User: The target is a bacterial protein with a HotDog ACOT-type domain, and the binder is a nanobody.

Target sequence: MQFFSRKWVKPEDLNANKTLFGGRLLGWIDEEAAIYAMCQLKDKKVVTKFMSEINFVSAATYGDVIEIGLKTLAFGRTSVTMQCEVRNKDTKQKILTVDKIVFVLLDEDGKPKPHGITMPE

Starting nanobody: EVQLVESGGGLVQPGRSLTLSCAASGFTLRTYLMGWYRQAPGKQRELVAAIVASDTKYADSVKGRFTISRDNAKNSIYLQMNSLRPEDTALYYCARIRLRYGKSVPVWGQGTQVTVSS

Computed backbone of the complex, before any changes:
């Protein structure tokens, strides 16, 4: 698991209970995961197919710095599957995990395209 | 085929309540970021409430009055609107909120009209 990104939780990121909103965090995860997928597949034309098994473990609050970690699980013919962990940078407390995030490589016509990659870098 | 069908809109008096429903088909909504948006005439469409798993967020203008909920067995989301005001008058849209490079890219239903007036 490599931690590539750090985000400072700001007041605008909070839900009604004054903790980091899961939807905001998923947006940050999707952005970082897309960059990770581009690097793994050596191509920019990736799209999120889905995220599954989103597990809310603990809250993050205003002023926390969080870090987003990613790990490749598998390469399909046209896809890459990764796992995500979000943690507090200082305490290492787990905030959220995503069991699977799947990105698909697309051709110029928007159709899935084989990538030929079998090993993460 | 992904479809979102809103229902439950209507004409109501100020101070009353209304429940909006959104039935989803073509996908299982359990794991998706879902939301309710609204658009008043001449205004931009704005997020009213969002839900992912059990986590929810509300626009400041509706906080404490509106409640978003999800029923996974019925593959539906709901918006309970209490203490309605004339400024809540709008076309309300159910949305599956997709993410592309960290940005929200909603997939919309057709909308249901809510009109709050005497």
């Amino acid at each position: 698991m490599q931690f590539f990104s750090r985000k400072w939780v700001k007041p605008e990121d909070l839900n009604a209970n004054k903790t980091l909103f899961g939807g905001r965090l998923l947006g940050w995860i999707d952005e970082e995961a897309a960059i990770y997928a581009m690097c793994q597949l050596k191509d920019k034309k990736v799209v999120t197919k889905f995220m599954s098994e989103i597990n809310f473990v603990s809250a993050a609050t205003y002023g926390d710095v969080i870090e987003i970690g990613l790990k490749t699980l598998a390469f399909g013919r046209t896809s890459v599957t990764m796992q995500c962990e979000v943690r507090n940078k200082d305490t290492k407390q787990k905030i959220l995990t995503v069991d699977k995030i799947v990105f698909v490589l697309l051709d110029e016509d928007g159709k899935p395209k084989p990538h030929g990659i079998t090993m993460p870098e | 085929e992904v479809q979102l069908v809103e229902s439950g809109g209507g004409l109501v008096q100020p101070g009353r309540s209304l429940t909006l429903s959104c039935a989803a088909s073509g996908f299982t909504l359990r794991t998706y970021l879902m939301g309710w948006y609204r658009q008043a005439p001449g205004k931009q469409r704005e997020l009213v409430a969002a839900i992912v798993a059990s986590d929810t967020k509300y626009a400041d203008s509706v906080k404490g009055r509106f409640t978003i909920s999800r029923d996974n067995a019925k593959n539906s989301i709901y918006l309970q609107m209490n203490s309605l005001r004339p400024e809540d008058t709008a076309l309300y849209y159910c949305a599956r909120i997709r993410l592309r490079y960290g940005k929200s890219v909603p997939v919309w239903g057709q909308g249901t009209q809510v009109t709050v007036s005497s």

What is the site like?

Reply: It includes a helix bearing target G22, G23, L26, G27 and D30, loops around N15, F21 and E53, and a strand from V46 to T48. All structures and outcomes here are computed, not measured. Numbering is sequential along each chain, with no antibody scheme, and each step is compared with the parent, the best design so far.

User: The first step changes T to Y at position 31, V to M at 52, T to Q at 56 and Y to H at 101. Both threonines only graze the target. Binder V52 packs against target G22 and L26, while binder Y101 contacts A34 and M38 and hydrogen-bonds with D30, K44 and V46. Does this weaken or strengthen binding?

Reply: It weakens predicted binding. No reliable pose emerges. Histidine may be too short to replace tyrosine, but no single substitution can be blamed.

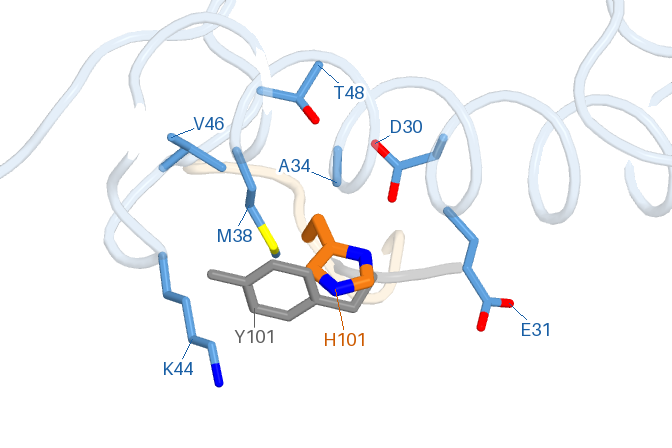
Y to H at position 101 near target D30, A34 and M38, with the old side chain gray, the new one orange and target residues blue. The close-ups each come from a single predicted structure, whose polar contacts are dashed; the text follows the consensus of the predictions, so the two can differ.

User: State whether V to N at position 52, in CDR2 against target G22 and L26, is favourable or unfavourable.

Reply: Strongly unfavourable in the prediction, with an uncertain pose. A polar amide probably suits this nonpolar patch poorly.

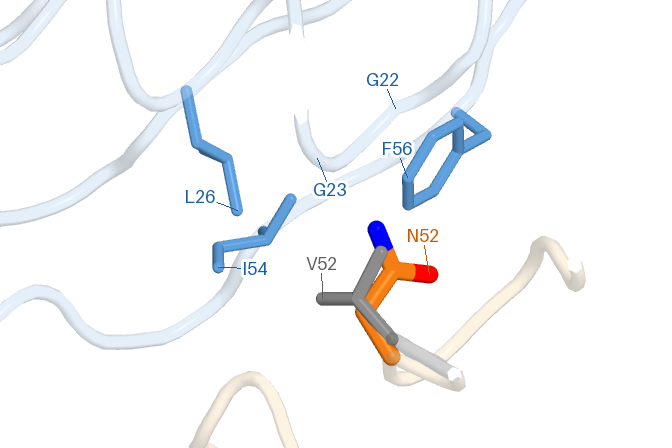
V to N at position 52, laid onto the parent's pose near target G22 and L26.

User: Binder A53, in CDR2, touches target F56. Say we engineer A to K at position 53. Gain, loss or no real change?

Reply: A large predicted gain, and this becomes the parent. Lysine keeps the F56 contact, lies against target E53, forms a salt bridge with it and hydrogen-bonds to the I54 backbone. Its reach and positive charge likely explain the gain. Elsewhere, binder L33 and D55 add packing against target F21 and N15 respectively, and binder T56 pairs backbones with target A16.

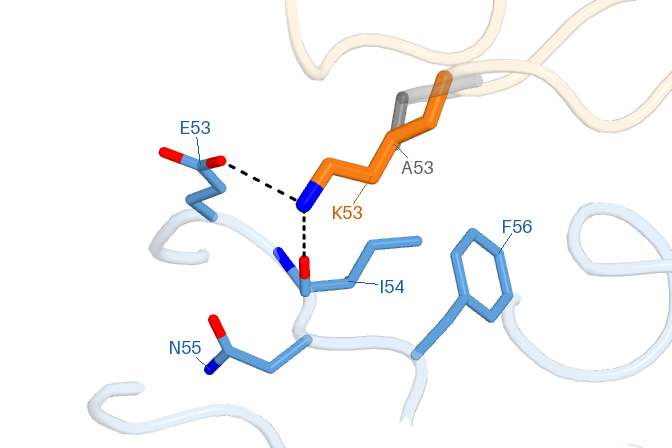
A to K at position 53, with target E53, I54 and F56.

User: Binder K57, in CDR2, hydrogen-bonds to the backbone of target E12 and L14 and rests on F21. Does K to V at position 57 reduce binding?

Reply: Yes, predicted binding falls sharply, and the nanobody cannot be placed reliably. Valine is short and has no side-chain donor, so it presumably leaves those backbone carbonyls without a partner.

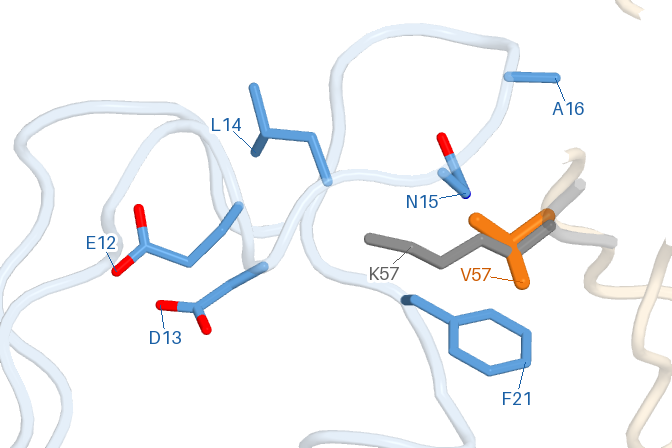
K to V at position 57, with target E12, L14 and F21.

User: Binder L33, in CDR1, touches target F21 and G23. Can L to I at position 33 out-bind the parent?

Reply: No, it is predicted to fall short. Isoleucine touches target L26 instead, while binder D55 loses its packing against N15 and binder T56 its bond to A16. Branching nearer the backbone may shift how the nanobody sits.

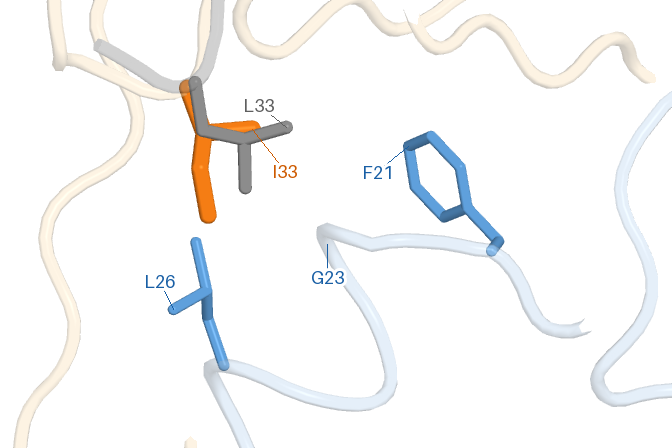
L to I at position 33, with target F21, G23 and L26.

User: Binder L99, in CDR3, lies against target L26, G27 and D30. Does L to F at position 99 weaken or strengthen binding?

Reply: It strengthens modelled binding and is carried forward. Phenylalanine touches the same residues, so the contacts alone don't explain it. A flat ring may better cover the helix where G27 leaves the backbone exposed.

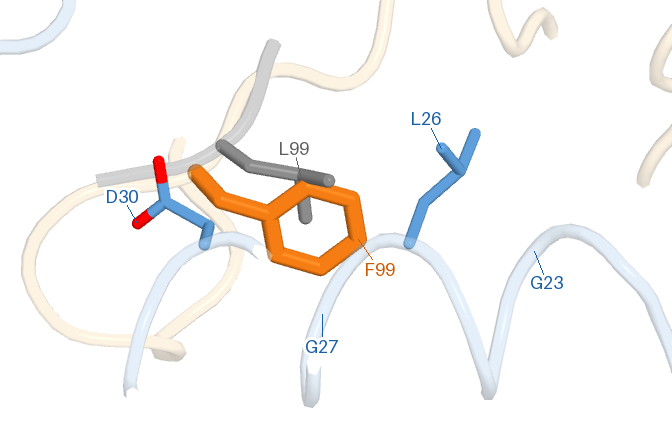
L to F at position 99, with target L26, G27 and D30.

User: Binder V52 now touches target F21 and G22. Is V to I at position 52 favourable or unfavourable?

Reply: Neither; the prediction looks neutral, and the parent keeps valine. Isoleucine contacts target G22, L26 and I54, perhaps trading one nonpolar fit for an equivalent one.

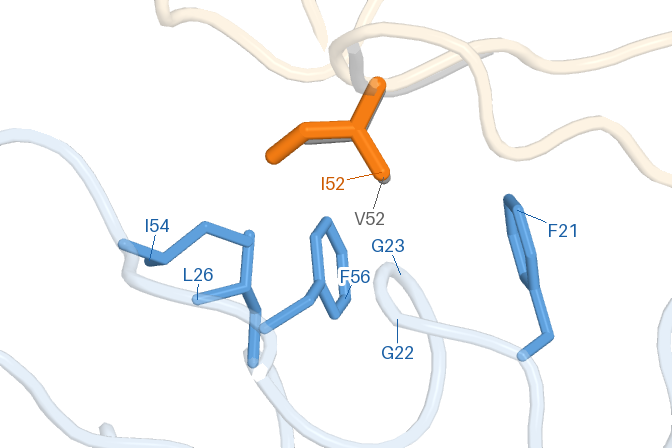
V to I at position 52, with target G22, L26 and I54.

User: Binder D55, in CDR2, hydrogen-bonds to target N15 and the G22 backbone, and sits against N15 and F21. Suppose we change D to L at position 55. Gain, loss or no real change?

Reply: A large computed loss, with no dependable pose. Leucine has a similar shape, but its side chain cannot accept hydrogen bonds, which is the likely problem.

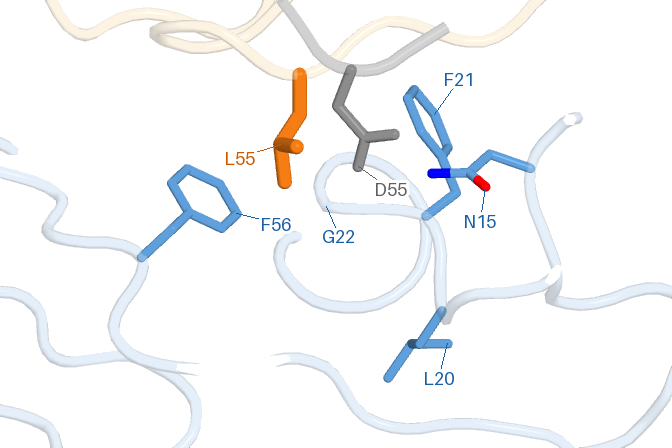
D to L at position 55, with target N15, F21 and G22.

User: Binder F99 covers target L26, G27 and D30. Does F to N at position 99 reduce binding?

Reply: Yes, it is expected to reduce it greatly. The new contacts are uncertain, but a small polar amide probably cannot replace the ring's packing surface.

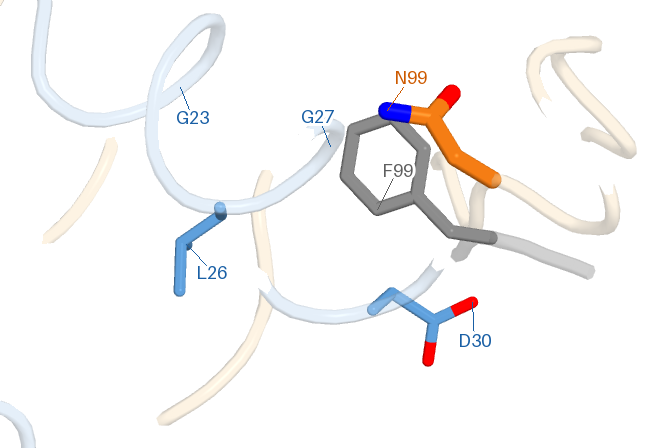
F to N at position 99, with target L26, G27 and D30.

User: Next come A to G at position 50, V to G at 52, T to A at 56 and F to P at 99. The old residues respectively contact target F21, the F21 and G22 pair, the A16 backbone and the helix around G27. Can this variant out-bind the parent?

Reply: No, it falls far short in the prediction and has no settled pose. Every substitution removes side-chain bulk, and proline may also distort CDR3, but their effects can't be separated.

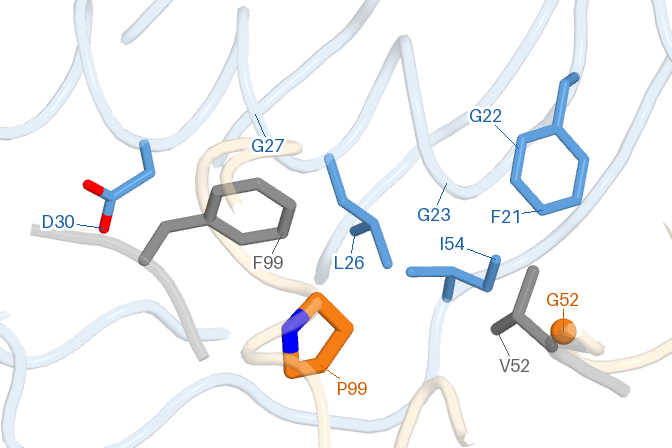
F to P at position 99 and V to G at 52, laid onto the parent's pose near target G22, L26 and G27.

User: Binder L33 still touches target F21 and G23. With F99 now in the parent, does L to I at position 33 weaken or strengthen binding?

Reply: It weakens predicted binding, this time greatly. Isoleucine touches target G23 and L26. It loses F21 in both backgrounds, suggesting that contact matters, though the contacts don't explain the larger penalty here.

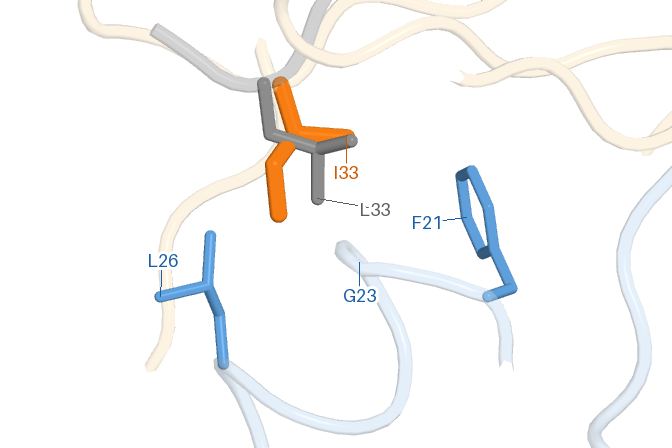
L to I at position 33, with target F21, G23 and L26.

User: State whether F to T at position 99, over target L26, G27 and D30, is favourable or unfavourable.

Reply: Very unfavourable, as modelled. Threonine only brushes those residues and target M51. Binder Y101 trades its hydrogen bonds to target K44 and V46 for bonds to T48, and binder G102 loses its bond to D30. The larger residue at 99 probably helps seat the rest of CDR3.

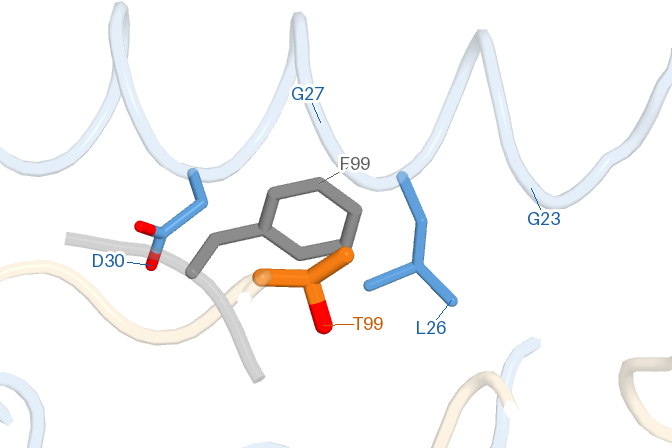
F to T at position 99, with target L26, G27 and D30.

User: Say we combine K to Y at position 53, D to I at 55, R to V at 100 and Y to K at 101. Binder K53 bonds with target E53 and I54, binder D55 with N15 and G22, and binder Y101 with D30, K44 and V46. Binder R100 only skims D30 and V47. Gain, loss or no real change?

Reply: A large predicted loss, without a trustworthy pose. Removing the salt-bridging lysine along with other hydrogen-bonding groups is a plausible cause, though each substitution's share is unknown.

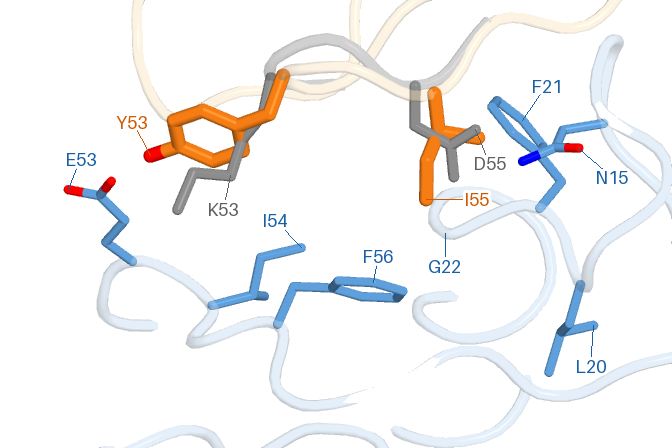
K to Y at position 53 and D to I at 55, laid onto the parent's pose near target N15 and E53.

User: Does F to H at position 99, replacing the ring against target L26, G27 and D30, reduce binding?

Reply: Yes, it reduces predicted binding, though less than asparagine or threonine does. Histidine keeps the same contacts, but its smaller, more polar ring may pack less well.

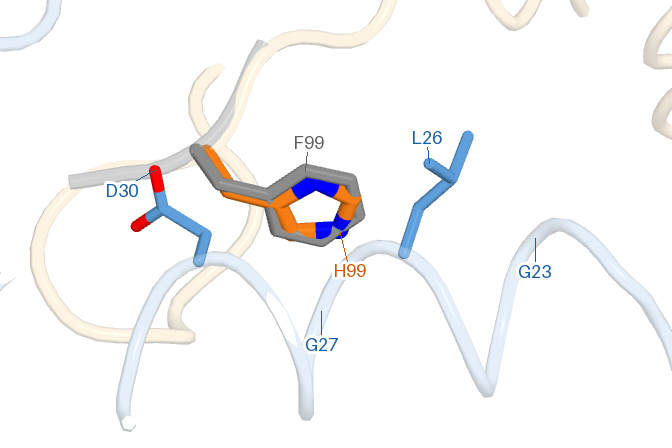
F to H at position 99, with target L26, G27 and D30.

User: The backbone of binder G102, in CDR3, hydrogen-bonds to target D30. Can G to L at position 102 out-bind the parent?

Reply: No, it is computed to fall far short. Leucine touches target T48 and loses the D30 bond, while the backbone of binder R100 gains one. Binder Y101 gives up its bonds to target K44 and V46 and leans on D30 and E31. The added side chain apparently forces the loop to rearrange.

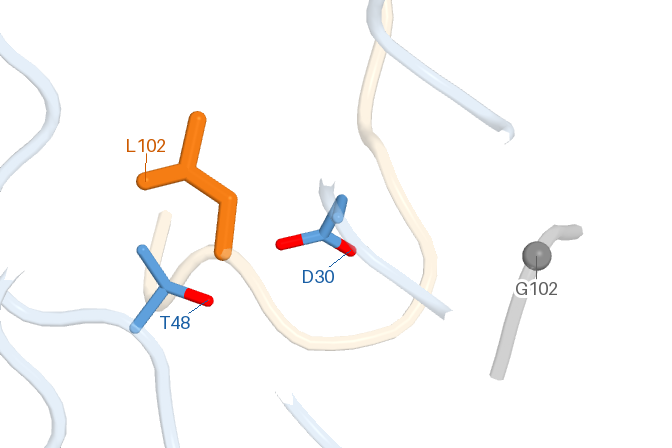
G to L at position 102 near target D30 and T48, with the parent laid onto the new pose.

User: Consider V to I at position 52, T to I at 56, F to H at 99 and S to P at 104. Binder V52 touches target F21 and G22, binder T56 bonds with A16, and binder F99 covers L26, G27 and D30. S104, in CDR3, has no consistent target contact. Does this weaken or strengthen binding?

Reply: It strengthens predicted binding, and all four substitutions enter the parent. Binder I52 touches target G22, L26 and I54, binder I56 and H99 keep their predecessors' contacts, and P104 has no steady partner.

The contacts don't explain the gain. Alone, I52 is neutral and H99 unfavourable, so I56, P104 or the combination presumably compensates. Proline might stiffen CDR3, but no variant isolates it.

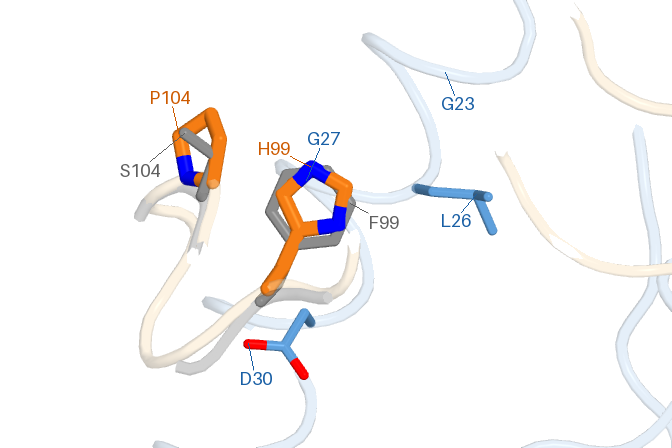
F to H at position 99 and S to P at 104, with target L26, G27 and D30.

User: Take L to V at position 33, I to T at 56, K to N at 57 and H to R at 99. Binder L33 touches target F21 and G23; I56 bonds with target A16; K57 contacts target E12, L14, N15 and F21; and H99 covers target L26, G27 and D30. Favourable or unfavourable?

Reply: Strongly unfavourable by prediction, and the pose is unresolved. That fits the earlier sensitivity of positions 33, 57 and 99 without singling one out.

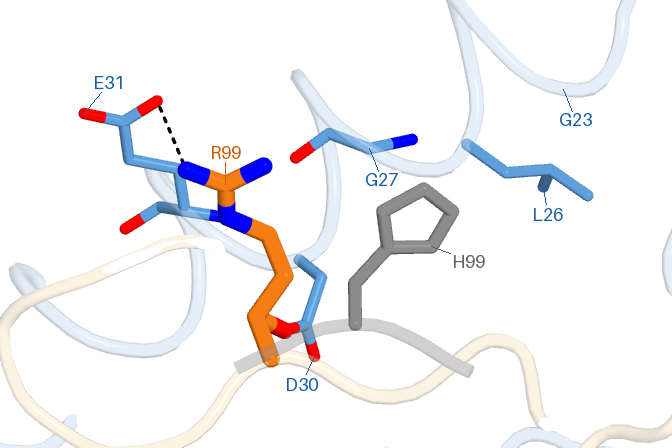
H to R at position 99, with target L26, G27, D30 and E31.

User: Suppose we introduce T to A at position 31, L to I at 33, A to K at 50 and D to Y at 55. Binder T31 now touches target E53. The other three lie against target F21, with L33 also meeting G23 and D55 bonding to N15 and G22. Gain, loss or no real change?

Reply: A large modelled loss, with no clear placement. Lysine and tyrosine may crowd target F21, and I33 is unfavourable in earlier parents, but the causes remain entangled.

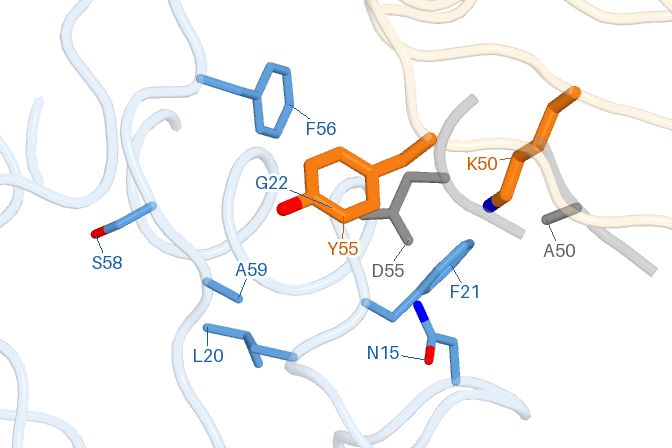
D to Y at position 55 and A to K at 50, with target N15, F21 and G22.

User: Now take R to S at position 30, L to S at 33, I to F at 52 and I to R at 56. Binder R30 forms a salt bridge with target E53; L33 touches target F21 and G23; I52 meets target G22, L26 and I54; and I56 bonds with target A16. Does this reduce binding?

Reply: Yes, predicted binding drops steeply, and the new contacts can't be assigned. A lost charge pair, reduced packing at 33 and crowding at 52 could each contribute.

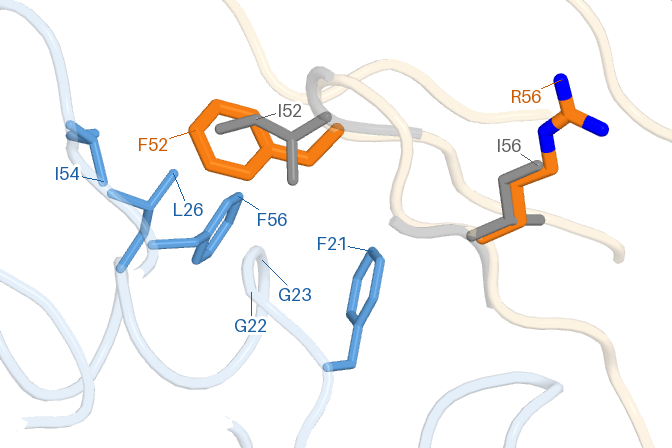
I to F at position 52 and I to R at 56, with target G22, L26 and I54.

User: Which design is best overall, and what does this target want from a binder?

Reply: The best carries I52, K53, I56, H99 and P104. It is predicted to bind far better than the start, with a confidently modelled interface.

Its sequence: EVQLVESGGGLVQPGRSLTLSCAASGFTLRTYLMGWYRQAPGKQRELVAAIIKSDIKYADSVKGRFTISRDNAKNSIYLQMNSLRPEDTALYYCARIRHRYGKPVPVWGQGTQVTVSS

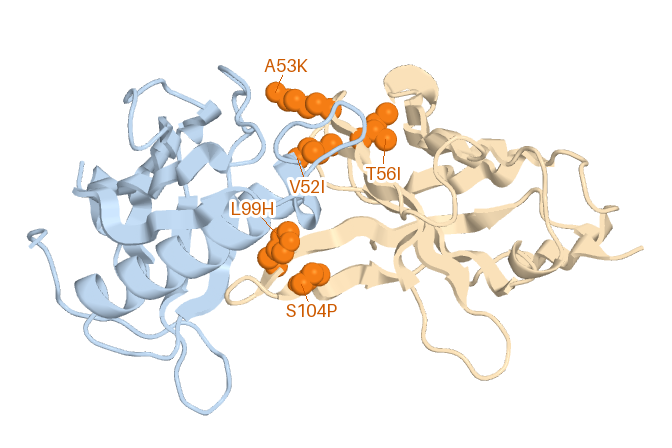
The whole final complex, with the target pale blue, the binder pale orange and side chains that differ from the start as orange spheres.

The predictions favour polar anchors in CDR2: a long, positive K53 reaching target E53 and the I54 backbone, D55 accepting hydrogen bonds from target N15 and G22, and K57 donating them to the backbone of target E12 and L14. Nearby, they favour closely fitted nonpolar side chains, with leucine at 33 against target F21 and valine or isoleucine at 52 over target G22.

In CDR3, they favour a broad side chain at 99 against the target helix. Phenylalanine does best among single substitutions, while histidine comes out ahead only alongside other changes. Glycine at 102 appears to let the loop's backbone meet target D30. Binder Y101 spans target A34, M38, K44 and V46, although it is never changed alone.

The substitutions to avoid, on these predictions, are isoleucine at 33, asparagine at 52, aliphatic residues at 55 or 57, small polar residues at 99 and bulk at 102.